A phenylalanine on a strand of the Macrococcus cysteine-rich CPCC domain-containing protein is the landmark of this site, and all three CDR loops of the starting nanobody gather around it. Every structure and binding effect described here is computed, not measured.

Target: MYQCLVCGFSFLEEQPYDKDYVGSFEICGCCGFQYGYDDYDRPDINYKQLSKEEAVMLSHKIYREEWRQQGFPVFDPSLFDKRDLLNCCLSVVSMNEHLKKRGLL

Starting binder: QVQLVESGGGLVQAGGSLRLSCAASGRTFNIYIMGWYRQAPGKQRELVAAINEFGITKYGDFVKGRFTISRGNAKNTVYLQMNSLSVEDTAVYYCAAVDLRYRTRSPLAPDGMSYWGQGTQVTVSS

Structure prediction before any mutation:
Amino acid sequence: MYQCLVCGFSFLEEQPYDKDYVGSFEICGCCGFQYGYDDYDRPDINYKQLSKEEAVMLSHKIYREEWRQQGFPVFDPSLFDKRDLLNCCLSVVSMNEHLKKRGLL
Amino acid sequence: QVQLVESGGGLVQAGGSLRLSCAASGRTFNIYIMGWYRQAPGKQRELVAAINEFGITKYGDFVKGRFTISRGNAKNTVYLQMNSLSVEDTAVYYCAAVDLRYRTRSPLAPDGMSYWGQGTQVTVSS
């Protein structure tokens, strides 16, 4: 299992990117980020001014903030104990602490 | 609701090439990934190639640069150009597609596909 570069949970079965930053097409069961899809063709990223690495990392940052503003909705609630979820969302307090510990907030 | 129809399969000598085509029809608006899978007798169905609506591709490890997936001018058609074929490439080749409404965590796993074609036989003789 590999760590998701957006949410920090290790729910990925494949490495998110190959050496050329081509995404795996996998969807993180926690945050719902799809590698190879949610990192490309974003209107808020200038791909001509960034390396492939810089562009995908910026896409992770933008997606993470959007995910946080939505209250941390979970893509696959079956990965979590029902007691850790409220309306299919993770606790904002717990998730902010989780992200801070990982340098993602 | 969505039908996938493959064509272009057949018999080819080792070292040869074939080009497969897949046309999607029906309620195709939500299809965002199309791909090719293959299944040899007694083996599990495996990913050959996939392409999303942005043209980003992924290939099975065994492809090693020999095959190329591409989209036609319309979003509803994909092609698989297969070069340098060997007897190990003999299989039924299936077109498949993922519908946004039914996507799973592993959309390229066979269980992640929403629709399958009936398959086309590719046979490589030595």
């Amino acid at each position: 299992m590999y760590q998701c570069l957006v949410c920090g949970f290790s729910f990925l079965e494949e490495q998110p990117y190959d050496k050329d930053y081509v995404g795996s097409f996998e969807i993180c069961g926690c945050c719902g980020f799809q590698y190879g899809y949610d990192d490309y063709d974003r209107p808020d990223i200038n791909y001509k001014q960034l390396s492939k690495e810089e562009a995908v990392m910026l896409s992770h940052k933008i997606y993470r903030e959007e995910w946080r503003q939505q209250g941390f909705p979970v893509f696959d609630p079956s990965l979590f104990d029902k007691r850790d979820l409220l309306n299919c969302c993770l606790s904002v307090v717990s998730m902010n602490e989780h992200l801070k510990k990982r340098g993602l907030l | 609701q969505v039908q996938l129809v493959e064509s272009g399969g057949g018999l080819v000598q080792a070292g040869g090439s074939l080009r497969l085509s897949c046309a999607a029809s029906g309620r195709t608006f939500n299809i965002y990934i199309m791909g090719w899978y293959r299944q040899a007798p007694g083996k599990q169905r495996e990913l050959v190639a996939a392409i999303n609506e942005f043209g980003i591709t992924k290939y099975g490890d065994f492809v090693k640069g020999r095959f190329t997936i591409s989209r036609g001018n319309a979003k509803n058609t994909v092609y698989l150009q297969m070069n340098s074929l060997s007897v190990e490439d003999t299989a039924v080749y299936y077109c498949a597609a993922v519908d946004l409404r039914y996507r799973t965590r592993s959309p390229l796993a066979p269980d992640g596909m929403s629709y399958w074609g009936q398959g086309t036989q590719v046979t490589v003789s030595s």

Numbering is sequential along each chain, with no antibody scheme, making that target residue Phe25. Each step changes the incumbent, the best design so far.

Does the N52L, R105A variant gain or lose affinity compared with the starting design?

Prediction: It loses affinity. In CDR2, the binder's Asn52 rests on target Phe25 and hydrogen-bonds to the Gly36 backbone. In CDR3, its Arg105 bonds to the target backbone at Phe11 and Ile27 and lies against Gly29, Phe75, Asp76 and Leu79. Neither new side chain can hydrogen-bond, which may matter, but the variant cannot be placed reliably.

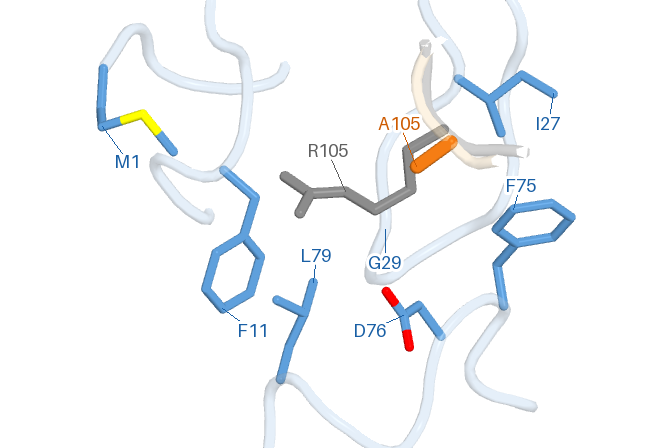
R105A near target Phe11, Ile27, Phe75 and Asp76, with the old side chain gray, the new one orange and target residues blue. These views use one predicted model apiece and draw its polar contacts as dashes; some don't hold up in repeat predictions, and the text doesn't count them.

Would you label N52T with K58H a gain, a loss or neutral for binding?

Prediction: A large loss. The binder's Lys58, in CDR2, forms a salt bridge with target Glu14 and a hydrogen bond to the Ser24 backbone. Histidine is shorter and mostly uncharged, while threonine at 52 may fall short of target Gly36. No dependable pose emerges to test either idea.

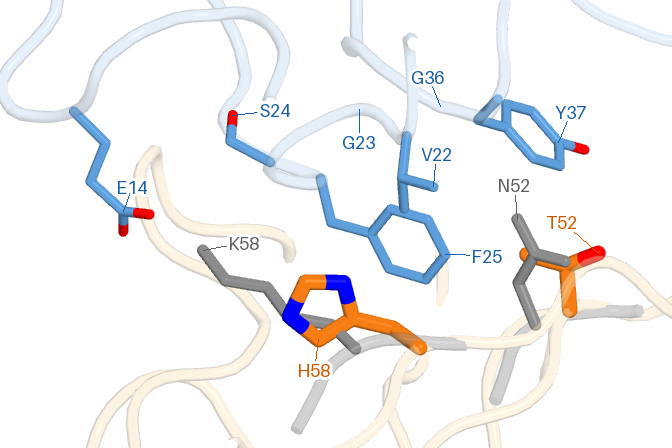
N52T and K58H with target Glu14, Ser24, Phe25 and Gly36.

Does I51V with T104H reduce the binder's affinity?

Prediction: Yes, affinity seems to decrease. Binder Ile51 in CDR2 makes no lasting contact, and Thr104 in CDR3 only grazes target Ile27 and Phe75. The variant's placement is uncertain, and these contacts do not explain the loss.

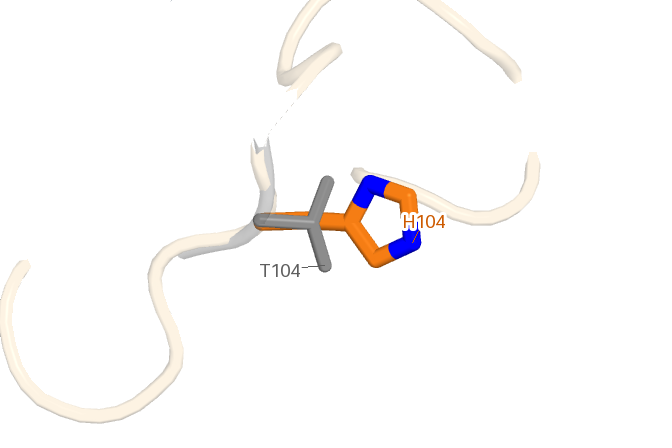
T104H, with no target residue near enough to draw.

Does the P107W variant gain or lose affinity relative to the incumbent?

Prediction: It loses a great deal. The binder's Pro107 sits against target Phe25. Proline is compact and stiffens a loop, so tryptophan may crowd the interface or reshape CDR3, though no trustworthy complex shows which.

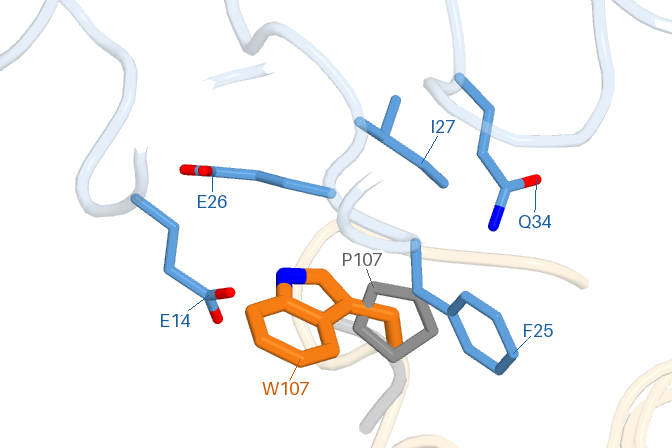
P107W beside target Phe25, Glu26 and Ile27.

Is R103K a gain, a loss or neutral for binding?

Prediction: Loss. Arg103, in the binder's CDR3, leans on target Ile27. Lysine keeps the charge, suggesting that arginine's reach or flat tip is what counts, although the new contacts are unresolved.

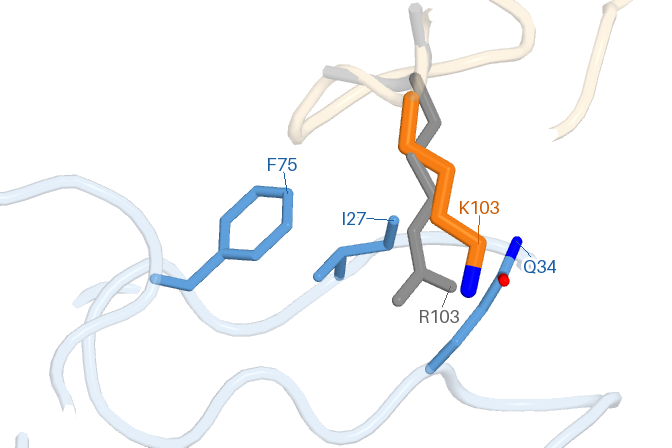
R103K with target Ile27, Gln34 and Phe75.

Does Y32L with F54Y reduce affinity?

Prediction: Yes, it seems to fall. Binder Tyr32 in CDR1 hydrogen-bonds to target Gln34 and nestles against it and Tyr37. Binder Phe54 in CDR2 meets target Tyr37 and Asp41. Leucine gives up a ring and hydroxyl, while tyrosine adds a hydroxyl needing room. Either could hurt, and the variant has no clear binding mode.

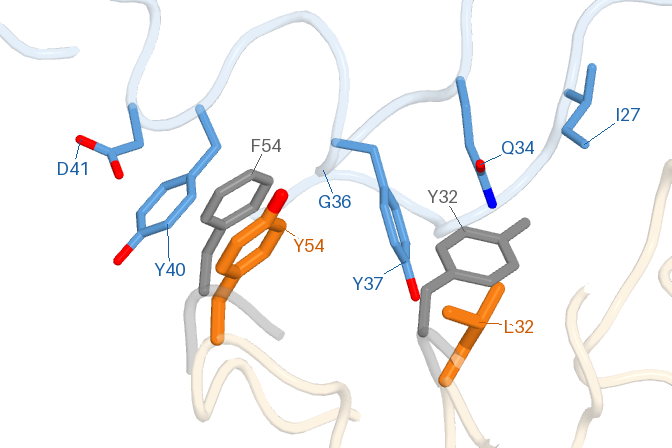
Y32L and F54Y around target Gln34, Tyr37, Tyr40 and Asp41.

Does the K58Y variant gain or lose affinity?

Prediction: It loses heavily. With binder Lys58 changed alone, the complex is no longer modelled confidently. Tyrosine, like histidine earlier, lacks a dependable positive charge, so the salt bridge to target Glu14 probably matters.

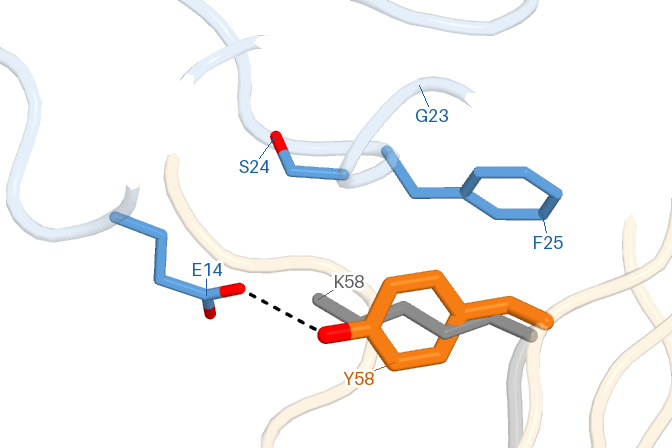
K58Y near target Glu14, Ser24 and Phe25.

How would you label E53Y for binding: gain, loss or neutral?

Prediction: Loss. Glu53 in the binder's CDR2 touches target Tyr37 and hydrogen-bonds to it. A carboxylate is a good partner for a tyrosine hydroxyl, and a bulky ring may be a poor substitute. Where that ring would sit is uncertain.

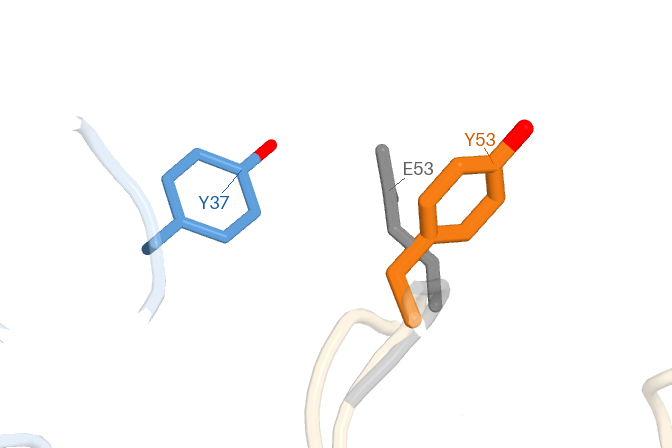
E53Y beside target Tyr37.

Does L100M reduce the binder's affinity?

Prediction: No, affinity seems to increase. Binder Leu100 in CDR3 has no stable contact, whereas Met100 reaches target Tyr37. Methionine is longer and more flexible, and its sulfur sits well against aromatic rings, which plausibly explains the gain. This variant replaces the starting design as the incumbent.

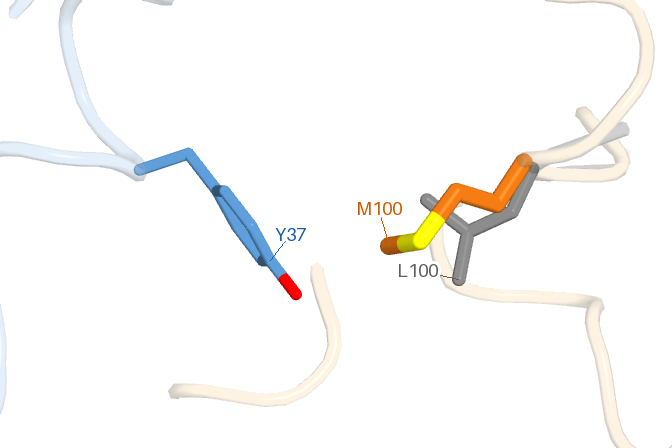
L100M beside target Tyr37.

Does the T57N, L108T variant gain or lose affinity against this incumbent?

Prediction: It loses a great deal. Binder position 57 in CDR2 still skims target Val22 and Phe25, and position 108 in CDR3 still rests on that phenylalanine, so the contacts offer no explanation. Smaller, more polar threonine may cover the ring less well than leucine, but either change could be responsible.

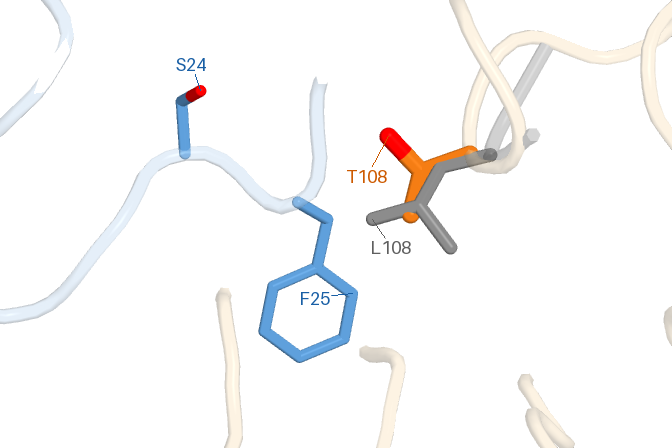
L108T with target Ser24 and Phe25.

Is F54L with R101E a gain, a loss or neutral for binding?

Prediction: Gain. Binder Leu54 lies against target Tyr37, Tyr40 and Asp41, as Phe54 does in the incumbent, while position 101 in CDR3 has no steady partner before or after. A better fit or the shift in charge might help, but the contacts do not say. Both changes carry forward.

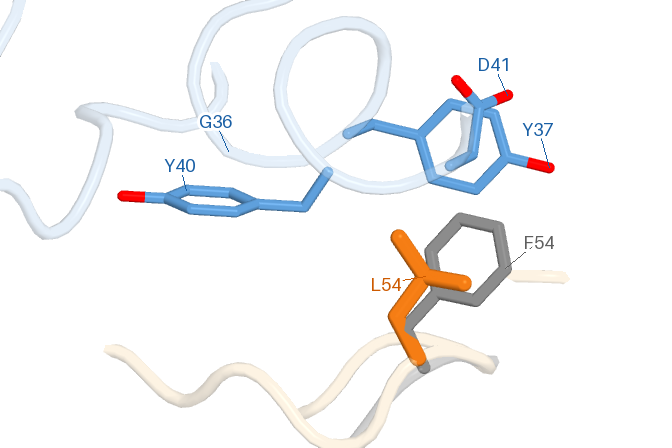
F54L among target Gly36, Tyr37, Tyr40 and Asp41.

Does T57V with T104D reduce affinity?

Prediction: Yes, it seems to drop sharply. Both binder threonines only brush the target, yet the variant finds no convincing pose. Contacts cannot account for this; perhaps one or both threonines help shape their loops.

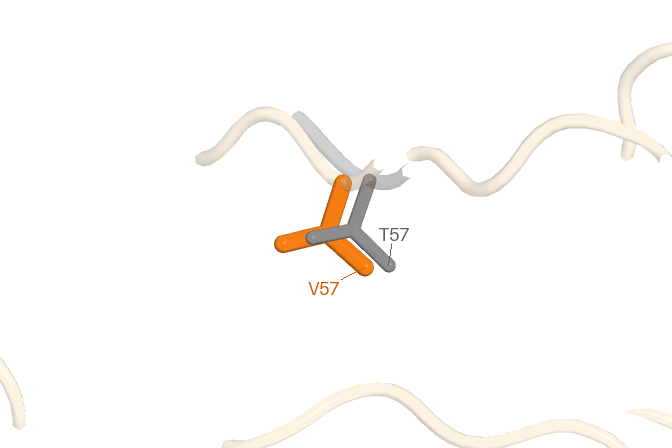
T57V, with no target residue near enough to draw.

Does the E53D, Y102R variant gain or lose affinity?

Prediction: It gains affinity. Binder Asp53 keeps the hydrogen bond and packing with target Tyr37, and its neighbour Asn52 now touches that tyrosine too. Position 102 in CDR3 has no lasting contact in either form. The shorter acid may draw CDR2 closer, though neither change is tested alone. Both join the incumbent.

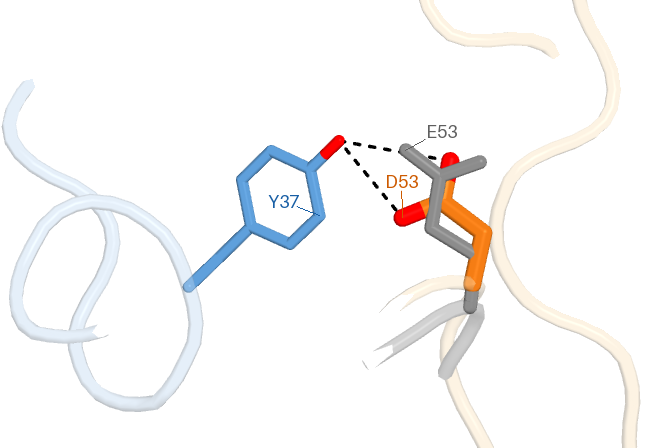
E53D beside target Tyr37.

Would you call T57L with P107F a gain, a loss or neutral for binding?

Prediction: A large loss. Binder Pro107 now lies against target Phe25 and Ile27, while Thr57 remains at the edge of the interface. The variant cannot be positioned with confidence. As with P107W, a large ring may not fit, although T57L could share the blame.

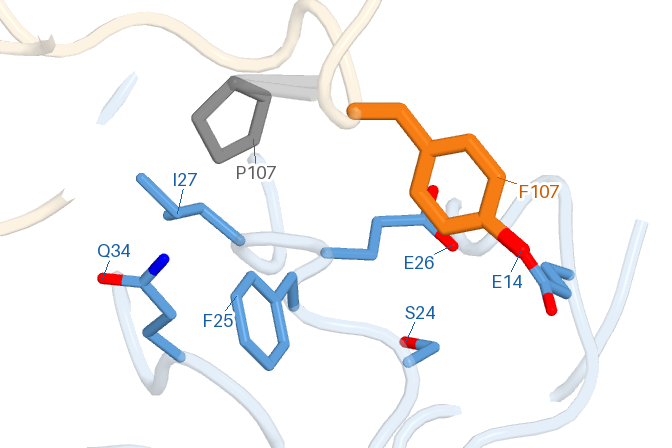
P107F near target Phe25, Glu26 and Ile27.

Does Y32N reduce the binder's affinity?

Prediction: Yes, it seems to decrease greatly. Binder Tyr32 bonds to target Gln34 and presses against Tyr37, but Asn32 scarcely reaches the glutamine. Binder Asn52 also slips off target Tyr37, and Pro107 off target Ile27. A new hydrogen bond from binder Arg103 to target Gln34 apparently cannot compensate. The large ring seems to brace the surrounding interface.

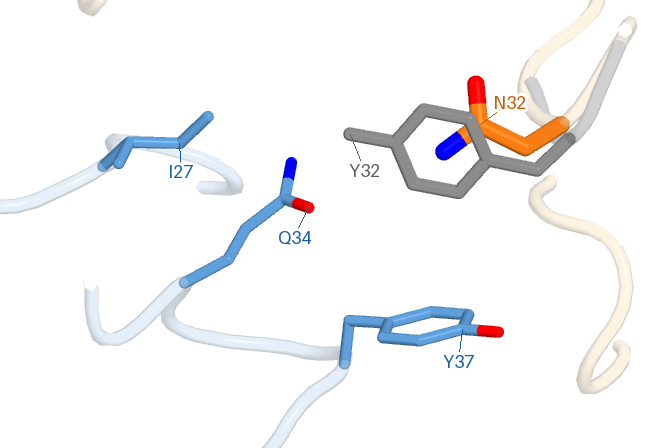
Y32N with target Ile27, Gln34 and Tyr37.

Is N52D a gain, a loss or neutral for binding?

Prediction: A large loss. Binder Asp52 still touches target Phe25 and Tyr37 but loses the hydrogen bond to the Gly36 backbone, and binder Asp53 stops packing against that tyrosine. Aspartate has asparagine's shape without its donor group. The amide therefore looks important, consistent with the earlier leucine and threonine variants.

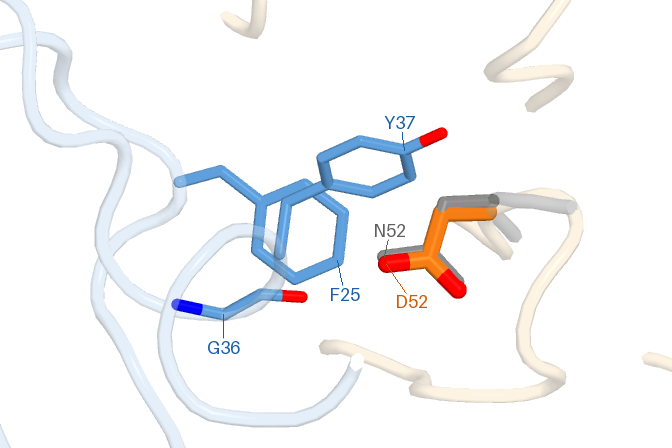
N52D with target Phe25, Gly36 and Tyr37.

The best design overall carries E53D, F54L, L100M, R101E and Y102R. It is predicted to bind far better than the start, with moderate confidence in its modelled interface.

Final binder: QVQLVESGGGLVQAGGSLRLSCAASGRTFNIYIMGWYRQAPGKQRELVAAINDLGITKYGDFVKGRFTISRGNAKNTVYLQMNSLSVEDTAVYYCAAVDMERRTRSPLAPDGMSYWGQGTQVTVSS

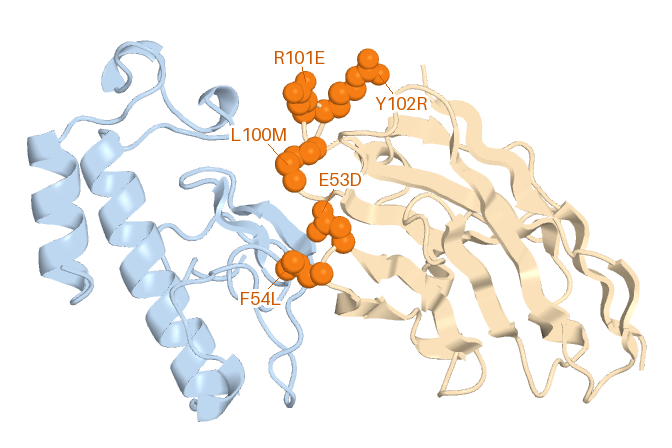
The whole final complex, with the target pale blue, the binder pale orange and side chains that differ from the start as orange spheres.

The predictions favor a binder that encloses two target rings. Around target Phe25, it keeps Ile33, Ile56, Leu108 and a compact Pro107. Around target Tyr37, it offers aromatic Tyr32, an acid at 53, hydrophobic Leu54 and flexible Met100, the only change shown to help on its own. Binder Glu101 and Arg102 arrive in favorable pairs, but their contributions are unknown.

The predictions also favor keeping the binder's polar anchors: the Asn52 amide for the target's Gly36 backbone, positive Lys58 for target Glu14, and Tyr32 for target Gln34. Long arginines complete the interface, with Arg103 on target Ile27 and Arg105 bonding to the target backbone and, in the final design, forming a salt bridge with target Asp76. Avoid large rings at binder positions 53, 58 and 107, and be wary of changing Thr57 or Thr104, although they are tested only in pairs. Even lookalike replacements such as N52D and R103K are predicted to weaken binding.